Tuning a helical minibinder against a Latilactobacillus DUF2513 protein

The binder covered a patch of beta strands and a neighboring loop on a DUF2513 domain-containing protein from Latilactobacillus. The loop offered a phenylalanine between an aspartate and a proline, while the strands mixed greasy side chains with charged ones. All structures and binding changes described here were computed, not measured.

Target sequence: MKLNHDCVRDVLLEIESFPLRDFPLQLADLKKTPDQYSLEDTVYSLQQLMDAGYITGTCKMDFAGNYMLIIRTITWEGNKFLDNIRNPKIWSETTTTVAKKVGNASLNILSSVASKLITSSLGL

Starting binder: SSPVERRAREIKGQIPAHRAEFIRLVRQVRDNSPELEKLEDDVVLMMIAIQQAEPPAVAALARTLDRLFDQLRAEVDRTKERERNQ

Co-folded model of the target and the binder:
Amino acid sequence: MKLNHDCVRDVLLEIESFPLRDFPLQLADLKKTPDQYSLEDTVYSLQQLMDAGYITGTCKMDFAGNYMLIIRTITWEGNKFLDNIRNPKIWSETTTTVAKKVGNASLNILSSVASKLITSSLGL
Amino acid sequence: SSPVERRAREIKGQIPAHRAEFIRLVRQVRDNSPELEKLEDDVVLMMIAIQQAEPPAVAALARTLDRLFDQLRAEVDRTKERERNQ
Repeated sequence: MKLNHDCVRDVLLEIESFPLRDFPLQLADLKKTPDQYSLEDTVYSLQQLMDAGYITGTCKMDFAGNYMLIIRTITWEGNKFLDNIRNPKIWSETTTTVAKKVGNASLNILSSVASKLITSSLGL
Repeated sequence: SSPVERRAREIKGQIPAHRAEFIRLVRQVRDNSPELEKLEDDVVLMMIAIQQAEPPAVAALARTLDRLFDQLRAEVDRTKERERNQ
């Protein structure tokens, strides 16, 4: 399945928008991202974010094929990634650069490009 | 509705109380070990499984949830003891 990069960014922003909580988020708590991108893209983005270590949580399927998904936190690495991609101009440059040079890219490449663009814009 | 469907609705209706118990337990500890994190996830996933289950399966899942809560309580107690003995 092809990763939708905008879905990744928007689901992270939606997760961040929730207040501090004692109960983990469930897939049903996410109202915006599945409506905008589809359930399948949202779940795939969450799985990739978990695999990358950007969020903590788990995803399983029940016997009927429904997703059982919980999201606990955005990790330190996830917050660093989110800070780099929050700015729409940096994000547009990141996705454009990846599309031109690599095409379909993993989160690792996306994160590296975003980090370099932020560093360059700051003169570091 | 059938007796099985009524029992399933009753059990699913208890999930808010189980969520409150979960919150009460996790607030008792500061640290989250891998063992505690695993049990917390298992409890929450079982609550989701119950909500999504068809009526015939609900009662068996509820019994599993009870066992998972027992394990979570025990691990919370062990964590509290470790924190007290720091």

In the starting model, the target's F23 was surrounded by binder R19, F22 and I23 from helix 1 and V44 and M47 from helix 2. Binder R27 formed a salt bridge with target D22 in the same loop. Over the strands, binder E37 and D41 paired with target R72, binder L45 and I48 lay against target M68, and binder Q52 hydrogen bonded to target D62.

Mutations below are always in the binder. Each variant was built from and compared with the best design so far, which I call the reference, beginning with the starting binder.

As a variant of the reference, R19→M with F22→T was predicted to be a much weaker binder. Both original helix 1 residues had leaned on target F23, and the variant could not be placed reliably. Threonine offers far less surface than a phenyl ring, so poorer cover of F23 is a plausible cause, though the two mutations cannot be separated.

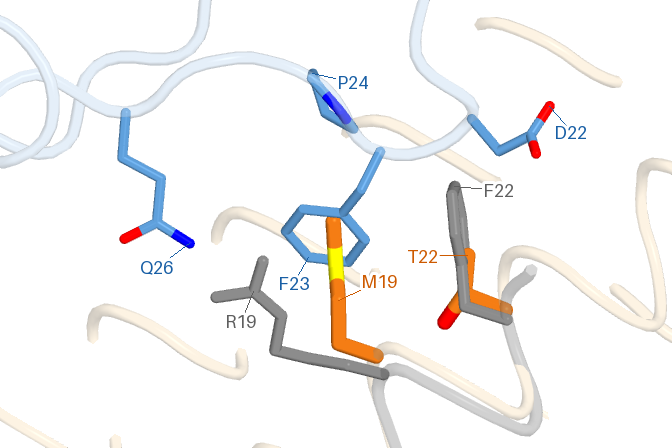
R19→M and F22→T laid onto the earlier pose near target F23 and P24, with old side chains in gray, new ones in orange and target residues in blue. Each close-up shows one of several predicted models, with close polar atoms joined by dashes; the discussion ignores those that don't recur across predictions.

Per the model, binding after E37→K and D41→N moved sharply downward. These helix 2 acids had each formed a salt bridge with target R72, and D41 also touched target I70. No convincing complex emerged, probably because the pair removed the negative charge facing that arginine and added a positive one.

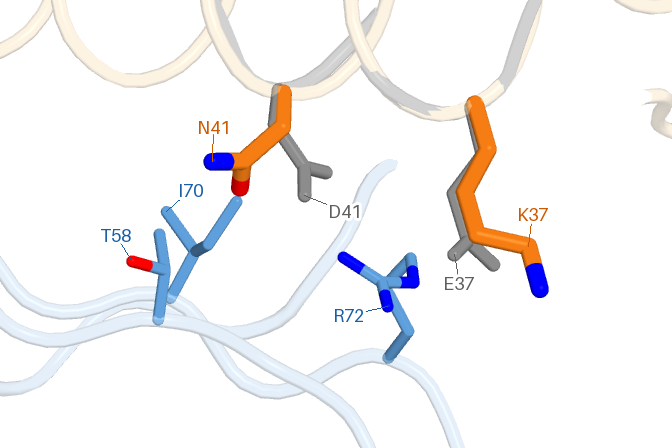
E37→K and D41→N laid onto the earlier pose by target T58, I70 and R72.

With F22→Y and E40→Q, predicted binding improved. The tyrosine kept the contact with target F23, extended it to P24 and hydrogen bonded to R72. Its ring and hydroxyl seem well suited to a spot where a greasy loop meets a charged strand residue. Q40 only grazed R72, where E40 had made no lasting contact. The contacts point toward the tyrosine, but the gain belonged to the pair, and this became the reference.

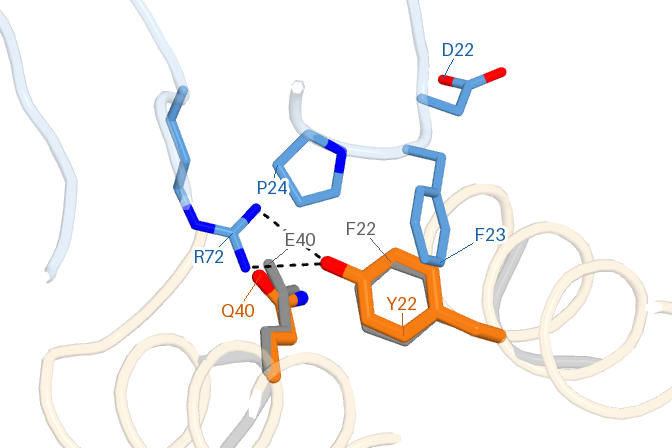
F22→Y and E40→Q with target F23, P24 and R72.

The R19→E, L45→G variant came out as a far weaker predicted binder than the reference. R19 had rested on target F23 and L45 on target K60 and M68, and the model now found no dependable arrangement. Glycine leaves nothing to cover the strands and tends to destabilize a helix, while glutamate brings a shorter, acidic side chain to the loop. Either could have hurt.

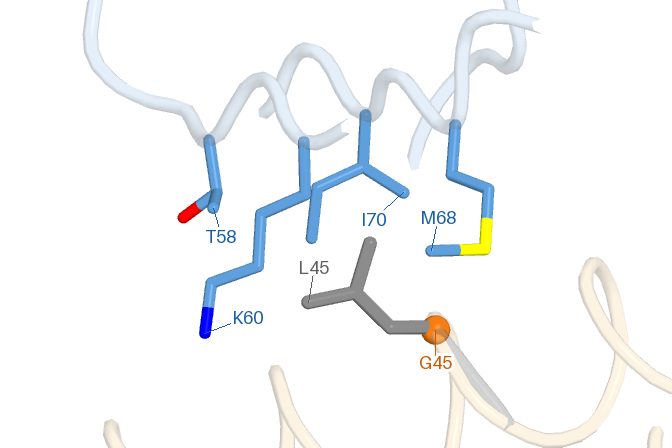
L45→G laid onto the earlier pose over target T58, K60, M68 and I70.

Y22→K with R27→H also gave a much weaker binder in the prediction. K22 still reached target F23 but lost P24 and the hydrogen bond to R72. H27 stayed against target D22 without a salt bridge, as expected of a mostly neutral side chain. Binder E37, which had drifted from target R72 in the reference, paired with it again, but that evidently did not compensate.

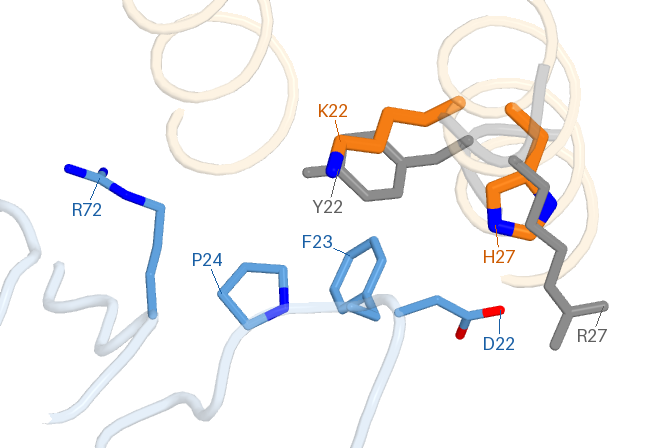
Y22→K and R27→H with target D22, F23, P24 and R72.

After V26→N and M47→A, modelled binding moved downward. Alanine could not reach target F23 as the helix 2 methionine had, which likely left the ring less enclosed. N26, in helix 1, gave up the valine's faint contact with target D22. Binder R27 also lost its close fit against D22, while binder E37 came to rest on target R72.

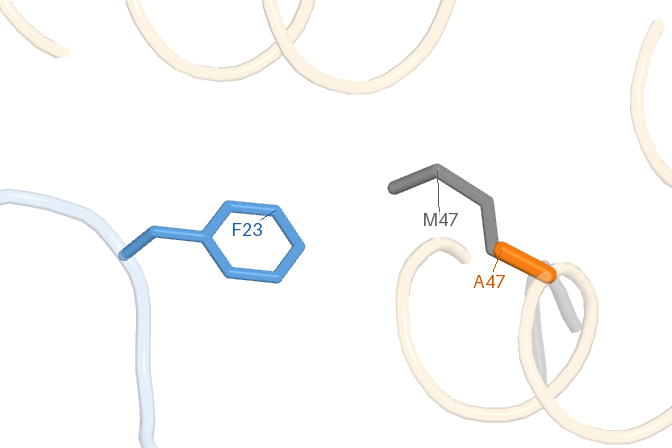
M47→A beside target F23.

With R27→Y and A49→G, predicted binding weakened. Tyrosine still lay against target D22 but had no charge to pair with it. G49, like the alanine before it, only brushed target M68, and may have loosened helix 2. Binder D42 picked up a salt bridge to target K60, though binder K38 came close to the same lysine, which should be repulsive.

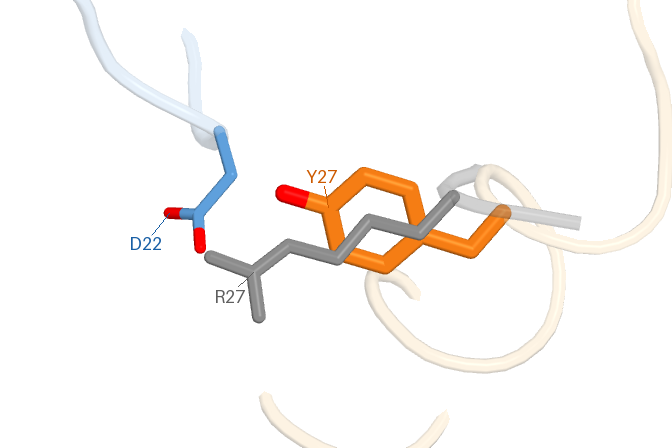
R27→Y beside target D22.

The I23→T, V26→P variant was modelled as by far the weaker binder next to the reference. I23 had touched both target D22 and F23, whereas V26 had only skimmed D22. The binding position became uncertain. Threonine makes the rim around F23 smaller and more polar, and proline interrupts helical hydrogen bonding, so the damage may have been to the fold as well as the interface.

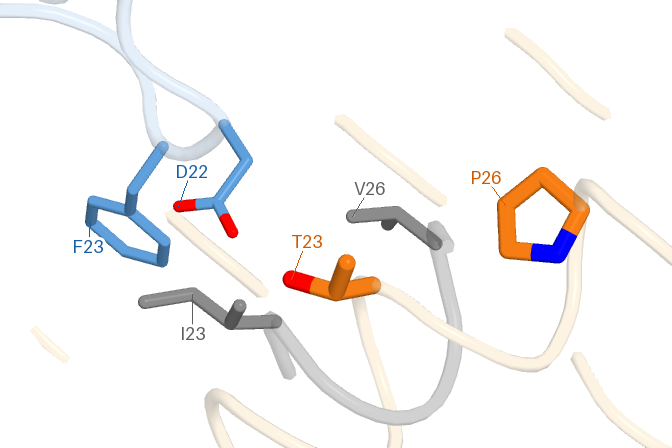
I23→T and V26→P near target D22 and F23.

As a variant of the reference, Y22→F with R27→G was expected to bind far more weakly. The mutations removed the hydroxyl that bonded to target R72 and the side chain that paired with target D22, and no trustworthy complex was found. Helix 1 had presumably lost its polar anchors on both sides of target F23, while gaining a flexible glycine.

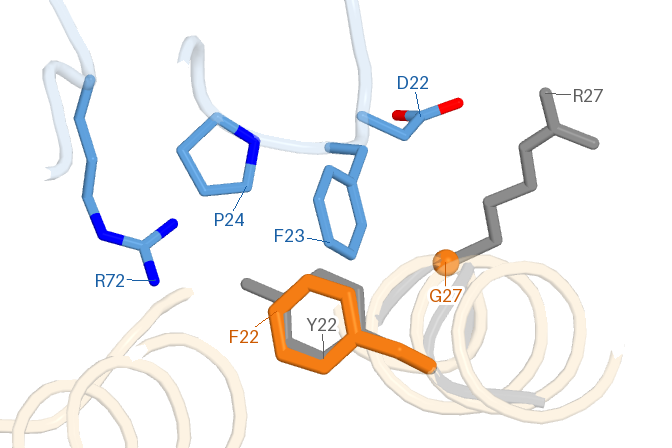
Y22→F and R27→G laid onto the earlier pose by target D22, F23, P24 and R72.

Per the model, V26→Q with A49→N moved binding downward. Q26 grazed target D22 much as valine had, and N49 made fuller contact with target M68 than alanine. A polar amide is a mediocre partner for methionine, however, and binder R27 again lost its close fit against target D22. Either might explain the decline.

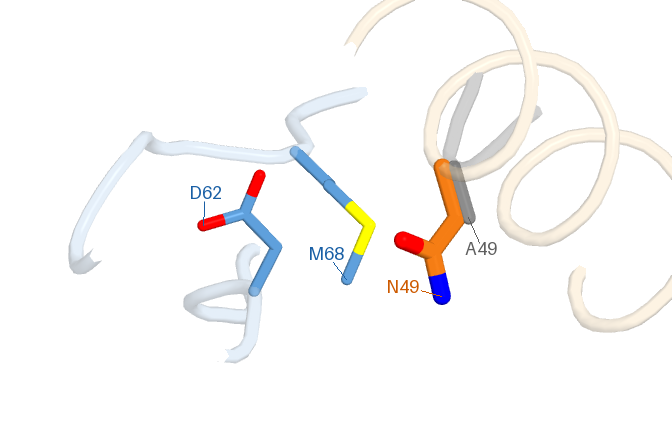
A49→N near target D62 and M68.

With V26→A and E37→R, computed binding improved. A26 made no lasting target contact, while R37 lay against target R72, which E37 had not steadily reached in the reference. That put two positive charges close together, so the contacts do not readily explain the gain. Arginines can stack, especially with an acid such as binder D41 nearby, and alanine favors helices, but both ideas are guesses. This variant became the reference, keeping Y22 and Q40.

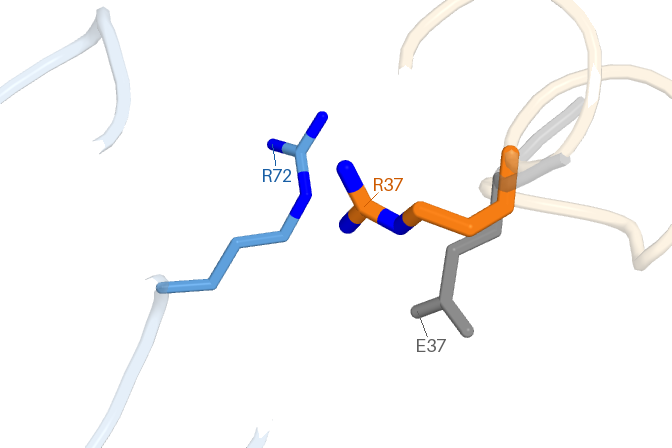
E37→R beside target R72.

The R27→G, R37→E variant was a weaker predicted binder than this new reference. Glycine lost all steady contact with target D22. E37 touched target R72 without forming a salt bridge, so restoring the opposite charge brought no obvious reward. Binder L45 gained contact with target T58. The lost pairing with D22 is the simplest explanation, though giving up R37 may have mattered too.

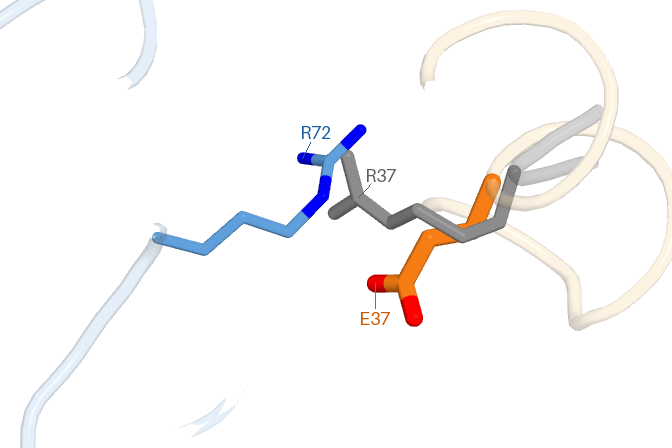
R37→E beside target R72.

D41→E with L45→R made a much weaker binder according to the model, which could not settle on a complex. In the reference, D41 had hydrogen bonded to target T58, touched I70 and paired with R72. Glutamate keeps the charge, but its extra length may not fit that arrangement. Arginine at 45 also put a positive charge where leucine had covered target M68 and the positively charged K60.

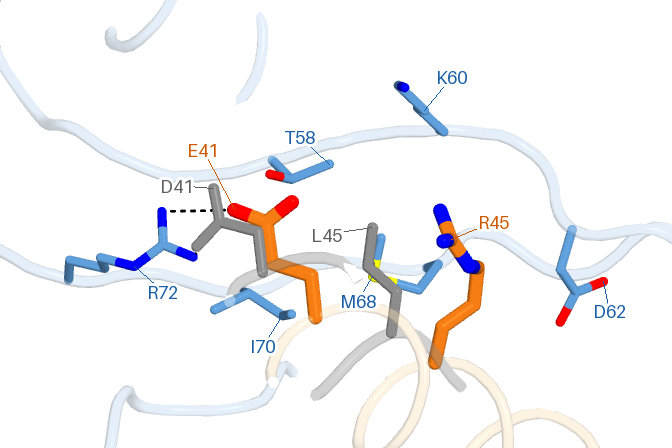
D41→E and L45→R with target T58, K60, M68, I70 and R72.

After R19→Y and R27→M, predicted binding moved steeply downward. The arginines had contacted target F23 and D22 respectively, and without them the placement was unreliable. Methionine cannot form the salt bridge, and a rigid tyrosine may not lie along F23 as a flexible arginine can. Adding hydrophobic groups around this loop was evidently not enough.

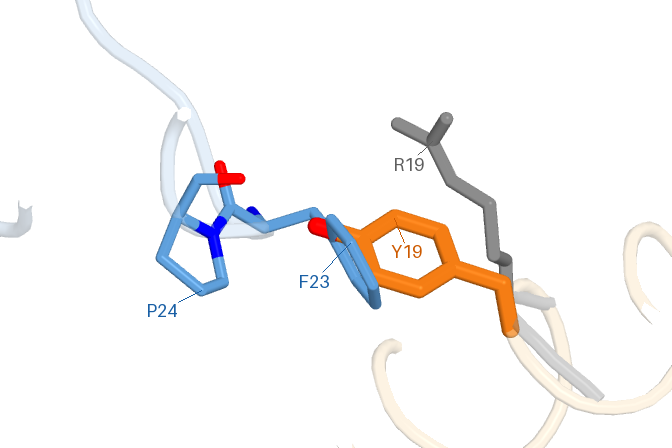
R19→Y laid onto the earlier pose near target F23 and P24.

With R37→Q and A49→T, modelled binding weakened greatly. Locally little changed, since Q37 still lay against target R72, now without charge repulsion, and T49 only skimmed target M68. However, binder Q52 lost its hydrogen bond to target D62. A beta-branched threonine may have disturbed that end of helix 2, but the contacts hardly account for so large a drop.

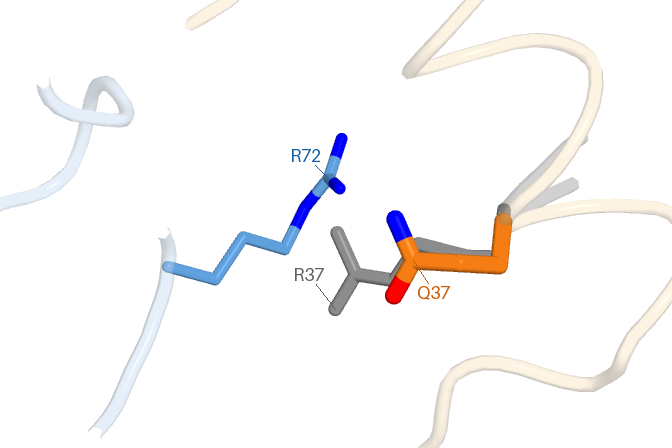
R37→Q beside target R72.

The Y22→W, I48→K variant was predicted to be much weaker than the reference and had no well-defined binding position. Tryptophan is bulkier than tyrosine and lacks the hydroxyl that reached target R72. Lysine placed a charge where the helix 2 isoleucine had nestled against target Q26 and M68. Both are plausible misfits.

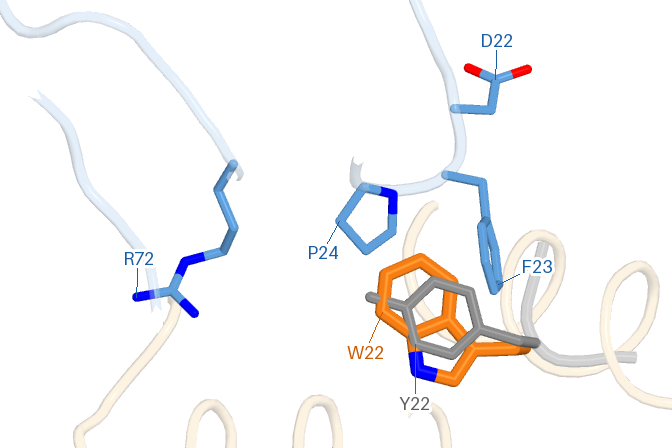
Y22→W with target D22, F23, P24 and R72.

As a variant of the reference, Y22→F with V29→I was a weaker predicted binder. Phenylalanine kept target F23 but lost P24 and the hydrogen bond to R72, and binder R27 sat less snugly against target D22. Position 29, in a binder loop, made no steady target contact as either residue. That makes this the clearest hint that the tyrosine hydroxyl helped, although an indirect effect of I29 remains possible.

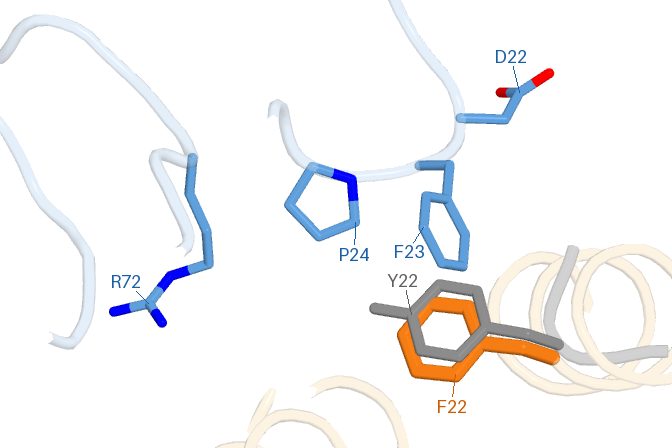
Y22→F with target D22, F23, P24 and R72.

Per the model, binding after R37→N and Q52→E moved far downward. N37 touched and hydrogen bonded to target R72, but binder Y22 lost its own bond to that residue. E52 no longer engaged target D62, as one would expect of two acids, and binder I48 came away from target M68. The new hydrogen bond apparently could not offset losses across both helices.

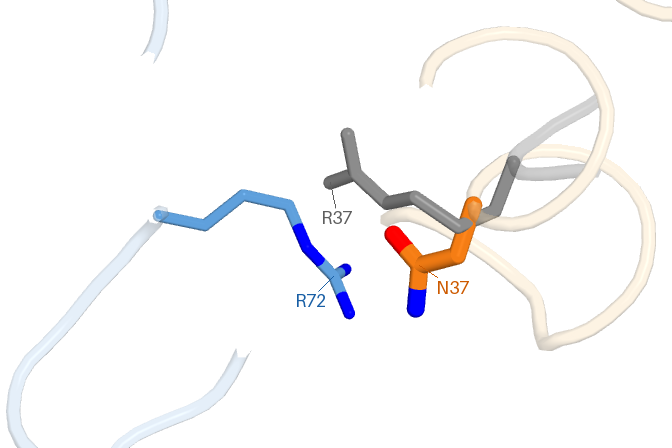
R37→N beside target R72.

The best design overall was therefore the one carrying F22→Y, V26→A, E37→R and E40→Q. It was predicted to bind far better than the start, with a confidently modelled interface.

Final binder: SSPVERRAREIKGQIPAHRAEYIRLARQVRDNSPELRKLQDDVVLMMIAIQQAEPPAVAALARTLDRLFDQLRAEVDRTKERERNQ

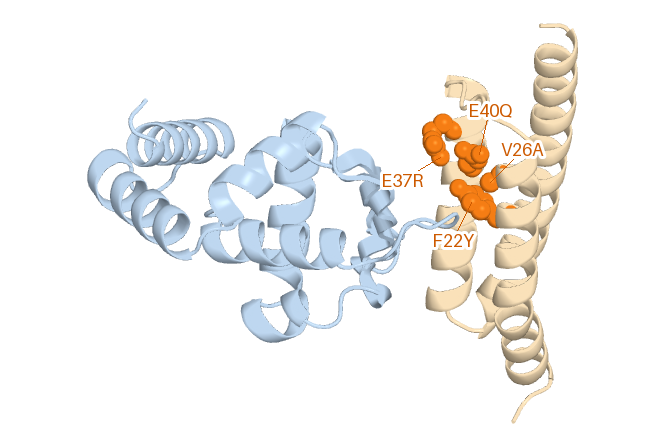
The final complex, with the target in pale blue, the binder in pale orange and the side chains that differ from the start as orange spheres.

Since mutations always came in pairs, the lessons for individual positions are inferences. At the target loop, the predictions favor enclosing F23 with binder R19, Y22, I23, V44 and M47. Tyrosine looked best at 22, where it joined that cluster and also reached target R72. Target D22 seems to want an arginine at binder position 27, as every variant that replaced it fared worse.

Over the strands, the predictions favor a short acid at binder 41 for target T58 and R72, hydrophobic side chains at 45 and 48 over target M68, and a neutral hydrogen bonding partner at 52 for target D62. They lean toward alanine at 26 and 49, and toward arginine at 37 despite the like charge opposite it. The things to avoid appear to be shrinking the side chains around target F23, putting charges over target M68, facing target D62 with an acid, and introducing glycine or proline into either interface helix.